User: The target is a PE family protein from Micromonospora, and the site lies mostly on its helices. The binder is an antibody Fv.

Target: MTEQSVLANLGQFEWDSTESVSYEVAIEAVSQAVAAITPLIATARQQDNDAAVAELINLRKQCIAARNELRPTDHQAIADATQHYRNLAEQLGRRAA

Starting design: VH: QVQLVQSGAEVKKPGASVKVSCKASGYTFTNHNINWMRQAPGQGLEWMGWINPNSGATTYADKFQGRVTFTLDTSISTAYMELSRLRSDDTAVYYCARLVSKVLAFFAYWGQGTLVTVSS VL: DVVMTQSPLSLPVTLGQPASISCRSSQSFLYGNGNAWIHWYLQKPGQSPQLLIYLVFALYSGVPDRFSGSGSGTDFTLKISRVEAEDVGVYYCMQYQKGPATFGQGTKLEIK

The two are predicted to dock like this:
Amino acid sequence: MTEQSVLANLGQFEWDSTESVSYEVAIEAVSQAVAAITPLIATARQQDNDAAVAELINLRKQCIAARNELRPTDHQAIADATQHYRNLAEQLGRRAA
Amino acid sequence: QVQLVQSGAEVKKPGASVKVSCKASGYTFTNHNINWMRQAPGQGLEWMGWINPNSGATTYADKFQGRVTFTLDTSISTAYMELSRLRSDDTAVYYCARLVSKVLAFFAYWGQGTLVTVSS
Amino acid sequence: DVVMTQSPLSLPVTLGQPASISCRSSQSFLYGNGNAWIHWYLQKPGQSPQLLIYLVFALYSGVPDRFSGSGSGTDFTLKISRVEAEDVGVYYCMQYQKGPATFGQGTKLEIK
């Protein structure tokens, strides 16, 4: 089997450059939302708000799970995640103030 | 462990007033607003407003402005809702509720509800 | 005020079958990207409302994963993959991104 033959077979599973960029944008959007949650957990702990700590940890876990479930070929899920998690990150950042 | 415990059911005549209490426990009372909702029989939920136990500031939904008053007794971690000039269409279950936090903005904790019946 | 509109208002379902409830907001909430942040509550017969889903997607702690939420813009959906007897009650969508807090009219889920 030649190296060219292996590369041709790998091409069947290769995403186009637009899909790869879109997927990475969505992954980053979720990662930004996860990063925005972490200081909110610290603030809730400082305020002795155990209920908020628990739900913010739960939210963070679910965001991480959603990131892990994203697939580069699911264009609707990618678009939805990008929009949703950018909005989530921005609003959590503003509400932290 | 957060709990909101409301006063018992009330029967009132039109034109009277009612005062419902909501005793909070399991958290620092002054750190979270107490919100009030009502639900007429067979109907949906309707937000009435909130009171800030730290500052005493209030917000009332427009349709209740001038008839509803929210008050506090912080020494016993209790909020009150008083509705005056009662009409038969004020018959409802009244709830106090607290957000989990301002950041998440959902009502995680609800009182058990207080039925107020207004009839002749 | 932001008006939340649910459909259907009555939803008879066979045990074990899926259910879907729609909620539409009158505004897209122009702060940020314009998405509404909506929450879903269940009010079981004779009980206070309980949170099921918050921030469109997230399951509240202790809520089973047969419940799911989705949506964007002004259109949101709650789904139950398999309806169980304890799911009977009235479902409300709610927003508190903009005061006053507003609820949908409710969707009564019944076992037929």

How are the mutants judged?

Model: Every structure and outcome comes from a computer prediction, with nothing measured in an experiment. Each mutant is compared with the baseline, the best design so far. Numbering runs sequentially along each chain.

User: What does glycine in place of light-chain Tyr54 do?

Model: Computed binding goes down sharply. This framework tyrosine hydrogen-bonds to the backbone and side chain of target Glu55 and rests against target Leu59. Glycine has no side chain to do either job, and the antibody cannot be placed reliably.

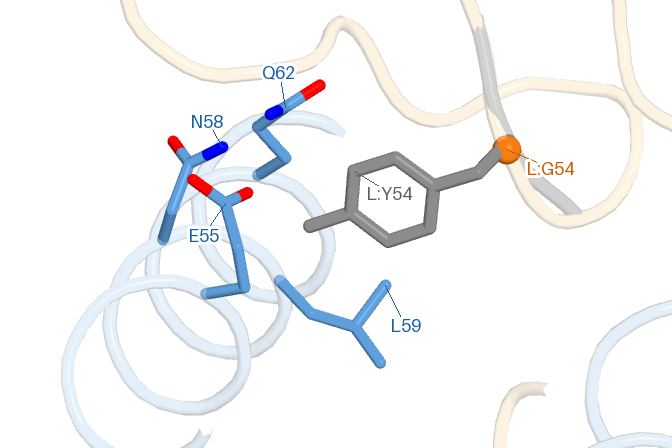
Glycine in place of light-chain Tyr54, overlaid on the baseline pose near target Glu55, Asn58, Leu59 and Gln62, with old gray, new orange and target blue. Dashes in these pictures mark polar contacts in a single prediction; the discussion ignores those that don't recur across predictions.

User: And lysine in place of light-chain Ser61?

Model: It ranks lower. This CDR-L2 serine hydrogen-bonds to target Glu55 through both backbone and side chain. Lysine offers a complementary charge, yet the pose becomes uncertain, suggesting that a short hydroxyl suits the spot better.

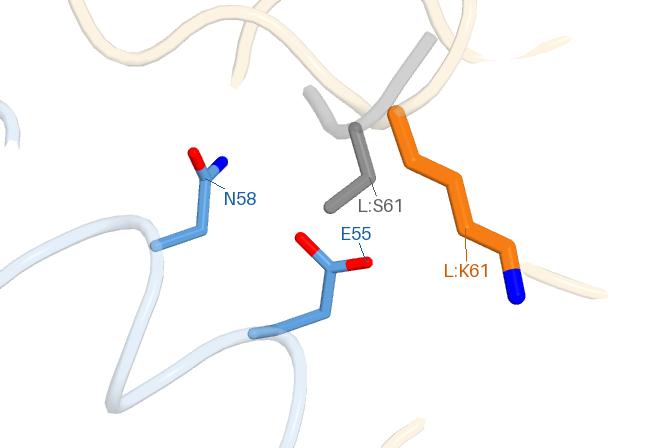
Lysine in place of light-chain Ser61, beside target Glu55 and Asn58.

User: What about aspartate in place of heavy-chain Ser101, with lysine in place of heavy-chain Phe106?

Model: The pair is expected to hurt badly. In CDR-H3, the serine only grazes target Asn49 and Ala52, and the phenylalanine target Glu55. With two new charges, no dependable pose emerges, and those faint contacts do not explain why.

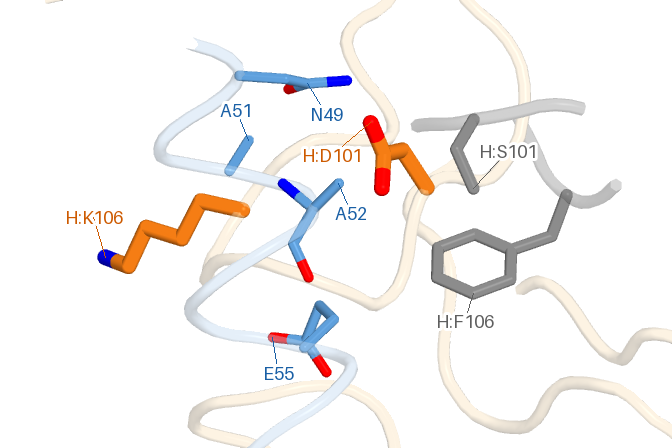
The swaps at heavy-chain 101 and 106, overlaid on the baseline pose near target Asn49, Ala52 and Glu55.

User: Tryptophan in place of heavy-chain Tyr109?

Model: Computed binding goes up greatly, and this becomes the baseline. The CDR-H3 tyrosine hardly reaches target Ala51, whereas tryptophan packs against it, probably because the larger ring covers the methyl group better. The gain comes despite heavy-chain Val103 losing its backbone hydrogen bond to target Arg95.

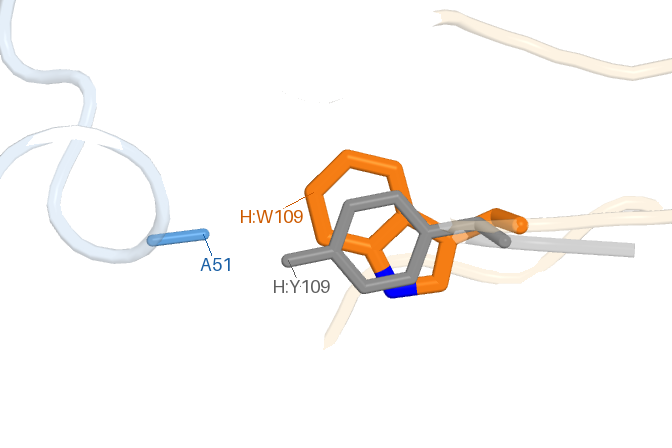
Tryptophan in place of heavy-chain Tyr109, beside target Ala51.

User: How does alanine in place of light-chain Ser61 fare?

Model: It ranks lower. Both hydrogen bonds to target Glu55 vanish, leaving alanine just brushing it and target Asn58. Contacts gained elsewhere, including heavy-chain Leu104 against target Glu55, do not compensate. As with lysine, the missing hydroxyl is a likely cause.

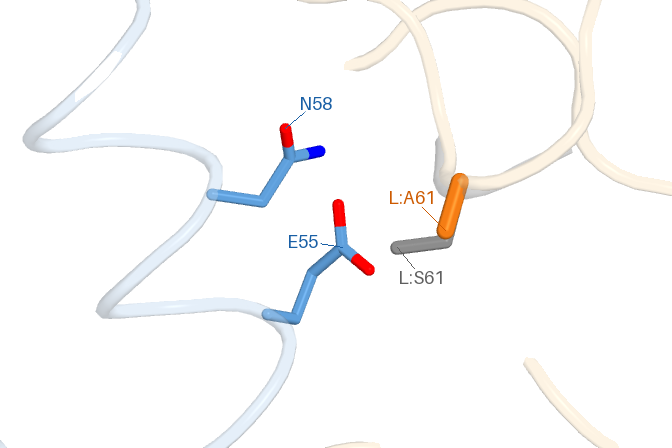
Alanine in place of light-chain Ser61, beside target Glu55 and Asn58.

User: Phenylalanine in place of heavy-chain Val100?

Model: Computed binding goes down steeply. This CDR-H3 valine sits against target Ala51 and Ala52 while its backbone hydrogen-bonds to target Asn49. Phenylalanine leaves the pose unresolved, perhaps because its ring is too bulky for so close an approach.

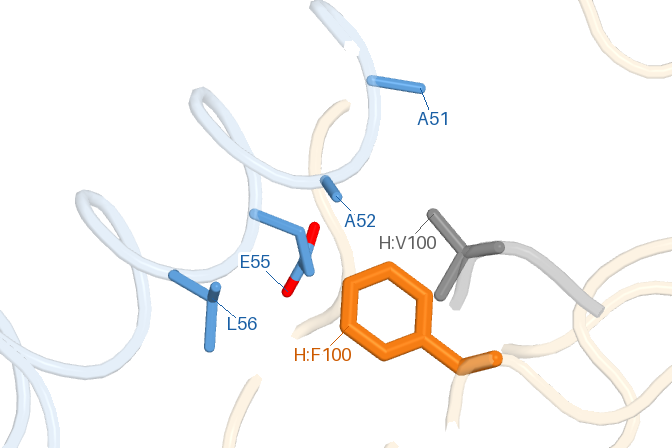
Phenylalanine in place of heavy-chain Val100, near target Ala51, Ala52, Glu55 and Leu56.

User: And asparagine in place of light-chain Leu59?

Model: The ranking is essentially unchanged, so the baseline stays. Either CDR-L2 residue hydrogen-bonds to target Asn58 and Gln62 through its backbone, which may explain the tolerance. Heavy-chain Val100 loses its packing against target Ala52 at no evident cost.

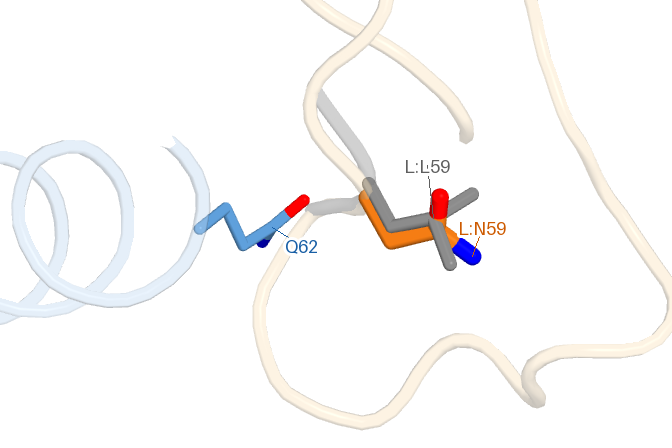
Asparagine in place of light-chain Leu59, beside target Gln62.

User: What about asparagine in place of light-chain Val56?

Model: That swap is expected to hurt. The CDR-L2 valine lies against target His84, which asparagine scarcely touches, so a nonpolar group seems to suit that ring better. Other contacts rearrange too: light-chain Trp37 gains target Asn87 but loses target Leu92 and Arg95.

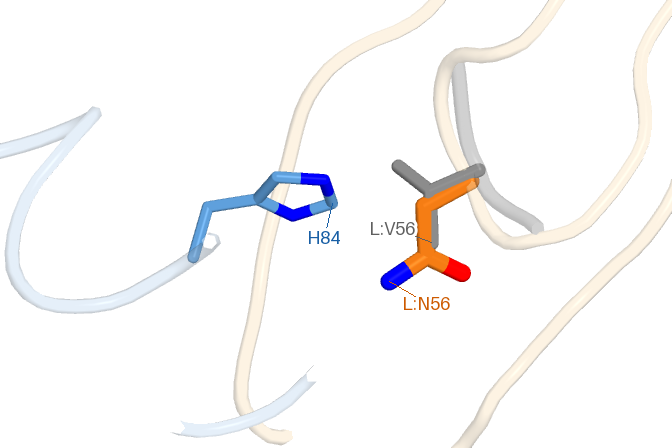
Asparagine in place of light-chain Val56, beside target His84.

User: Threonine in place of light-chain Val56, together with lysine in place of light-chain Ser61?

Model: This mutant ranks far lower. Threonine loses valine's contact with target His84, and lysine merely skims target Glu55, where serine makes hydrogen bonds. The antibody shifts, and light-chain Trp37 again loses target Leu92 and Arg95. Lysine alone is unfavorable in the starting design, but threonine's share is unknown.

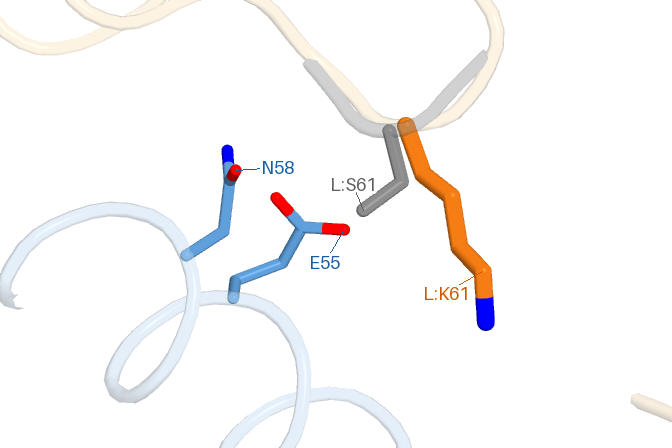
Lysine in place of light-chain Ser61 in the double mutant, near target Glu55 and Asn58.

User: Phenylalanine in place of light-chain Leu59, plus arginine in place of light-chain Tyr60?

Model: Computed binding goes down a long way. Phenylalanine keeps the backbone bonds and adds packing against target Gln62, while arginine trades tyrosine's packing on target Glu55 for a salt bridge. However, light-chain Ser61 loses a hydrogen bond to that glutamate, and light-chain Phe57 loses target Leu88. These losses may outweigh the additions, though neither swap can be singled out.

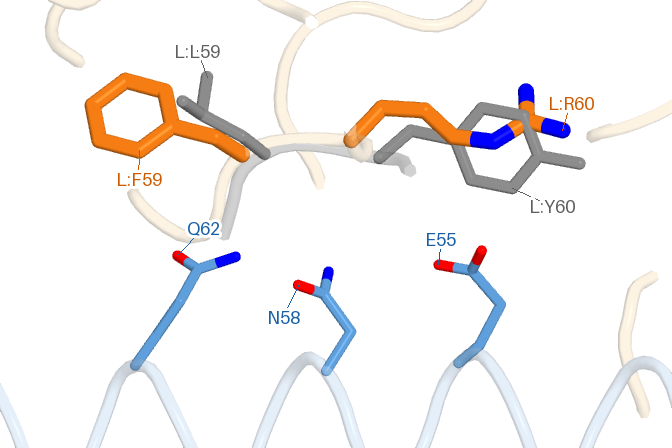
The swaps at light-chain 59 and 60, near target Glu55, Asn58 and Gln62.

User: Histidine in place of light-chain Ala36, with tyrosine in place of light-chain Trp37?

Model: The pair ranks higher, and both CDR-L1 swaps join the baseline. Alanine contacts only target Gln91, whereas histidine also reaches target His84, Asn87 and Leu88, hydrogen-bonding to the asparagine. Tyrosine keeps tryptophan's contacts with target Gln91 and Arg95 but gives up target Leu92, which heavy-chain Val103 picks up along with target Ala96. Broader coverage of this helix plausibly explains the joint gain.

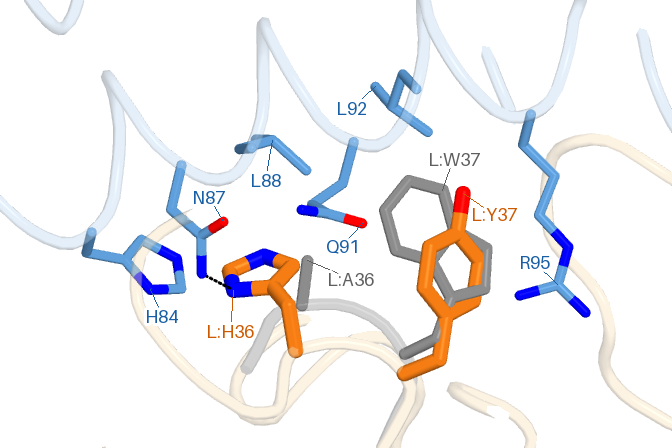
The swaps at light-chain 36 and 37, near target His84, Asn87, Leu88, Gln91, Leu92 and Arg95.

User: Glutamate in place of heavy-chain Arg98, and glutamine in place of light-chain Tyr96?

Model: Together they are expected to hurt severely. The CDR-H3 arginine lightly touches target Asn49, and the CDR-L3 tyrosine's backbone hydrogen-bonds to target Arg95. The mutant has no trustworthy pose. These contacts explain little, though the original side chains might support the loops' shapes.

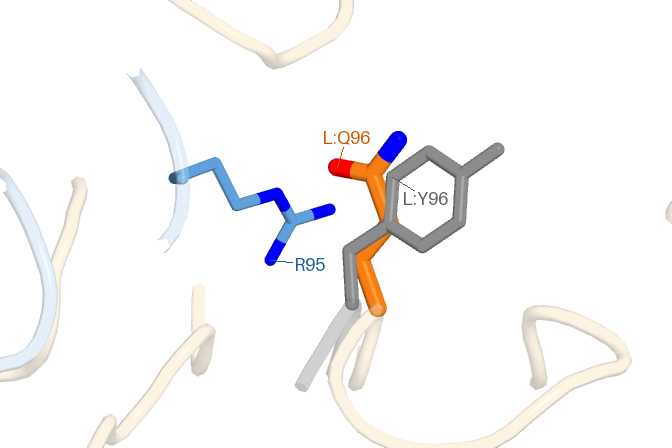
Glutamine in place of light-chain Tyr96, overlaid on the baseline pose beside target Arg95.

User: What does threonine in place of light-chain Tyr54 do?

Model: It ranks much lower, with no reliable placement. Threonine keeps a hydroxyl, but is probably too short to reproduce tyrosine's hydrogen bonds to target Glu55 or its packing against that residue and target Leu59.

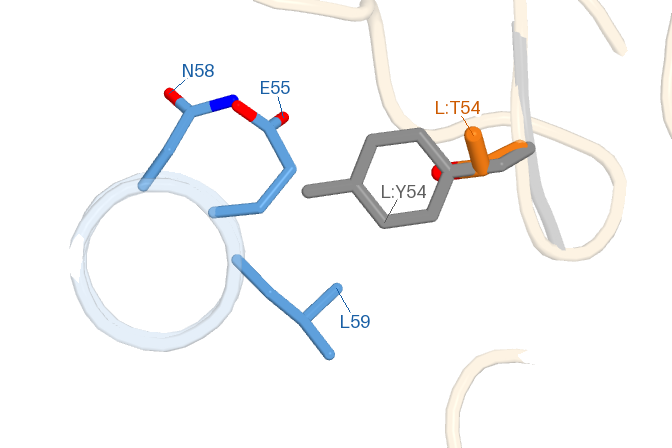
Threonine in place of light-chain Tyr54, overlaid on the baseline pose near target Glu55, Asn58 and Leu59.

User: Serine in place of light-chain His36, with glutamate in place of light-chain Tyr96?

Model: Computed binding goes down heavily, and the pose is uncertain. Serine is presumably too small to span target His84, Asn87, Leu88 and Gln91 as histidine does. Glutamate might disturb the backbone bond that tyrosine makes to target Arg95. Their separate effects are unknown.

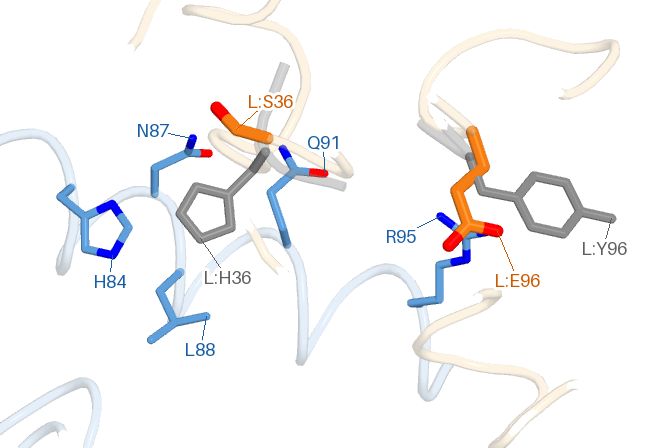
The swaps at light-chain 36 and 96, overlaid on the baseline pose near target His84, Asn87, Gln91 and Arg95.

User: Alanine in place of light-chain Tyr54?

Model: This ranks far lower and yields no convincing pose. A methyl group cannot replace the hydrogen bonds to target Glu55 and is unlikely to reach target Leu59. Taken with glycine and threonine, it suggests a need for tyrosine's long, hydroxyl-tipped aromatic side chain.

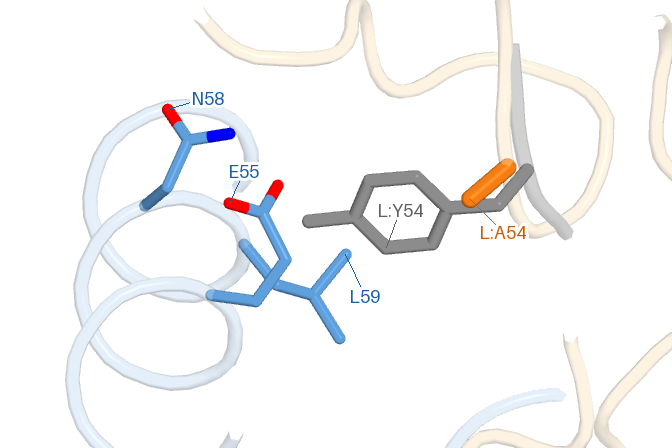
Alanine in place of light-chain Tyr54, overlaid on the baseline pose near target Glu55, Asn58 and Leu59.

User: Aspartate in place of heavy-chain Ala108?

Model: It is expected to help, and joins the baseline. The CDR-H3 alanine has no consistent target contact, and aspartate only grazes target Ala51, so the benefit may be indirect. Heavy-chain Asn31 gains a hydrogen bond to the backbone of target Gln47, and light-chain Leu55 gains packing against target Leu59. Meanwhile, heavy-chain Trp109 stops packing against target Ala51, and light-chain His36 against target Asn87.

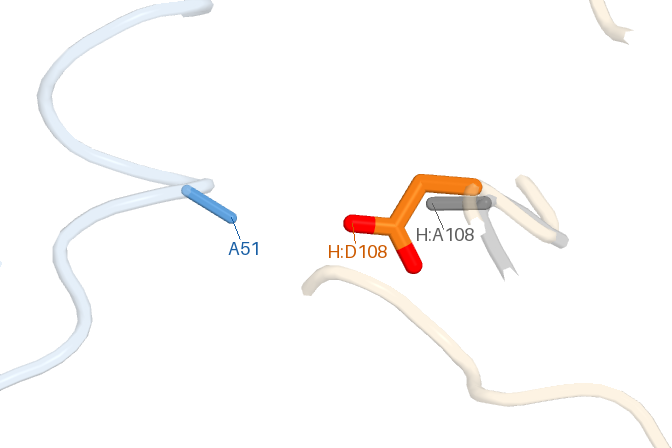
Aspartate in place of heavy-chain Ala108, beside target Ala51.

User: Which design ranks highest overall?

Model: The one carrying heavy-chain Asp108 and Trp109 with light-chain His36 and Tyr37. It ranks far above the start, with a confidently predicted interface.

Its sequence: VH: QVQLVQSGAEVKKPGASVKVSCKASGYTFTNHNINWMRQAPGQGLEWMGWINPNSGATTYADKFQGRVTFTLDTSISTAYMELSRLRSDDTAVYYCARLVSKVLAFFDWWGQGTLVTVSS VL: DVVMTQSPLSLPVTLGQPASISCRSSQSFLYGNGNHYIHWYLQKPGQSPQLLIYLVFALYSGVPDRFSGSGSGTDFTLKISRVEAEDVGVYYCMQYQKGPATFGQGTKLEIK

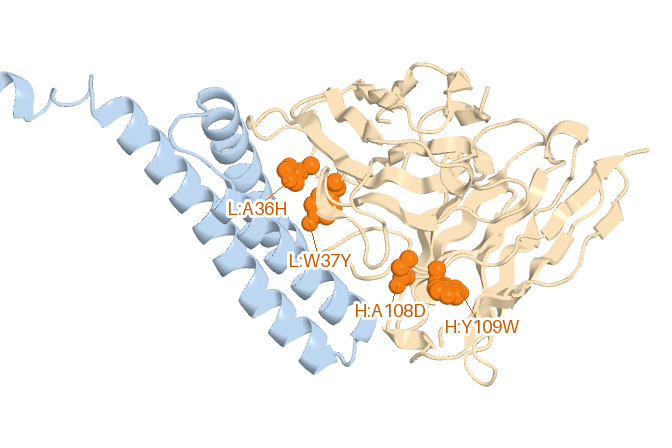
The whole final complex, with the target pale blue, the binder pale orange and side chains differing from the start as orange spheres.

User: What does this target want from a binder?

Model: The predictions favor hydrogen bonds to target Glu55 from the hydroxyls of light-chain Tyr54 and Ser61, with light-chain Tyr60 packed alongside. Along the target helix from His84 to Arg95, they favor nonpolar light-chain Val56 and the paired rings of light-chain His36 and Tyr37, with light-chain Phe57 and heavy-chain Val103 adding hydrophobic contact. Near target Ala51, they prefer compact Val100, large aromatic Trp109 and acidic Asp108 on the heavy chain. Light-chain 59 bonds through its backbone and tolerates asparagine.

They disfavor shrinking light-chain Tyr54, removing the hydroxyl of light-chain Ser61, making light-chain Val56 polar or putting a bulky ring at heavy-chain 100. Both pairs that replace light-chain Tyr96 rank far lower. Charge matching alone looks a poor guide, since every mutant adding a positive residue near target Glu55 lowers computed binding.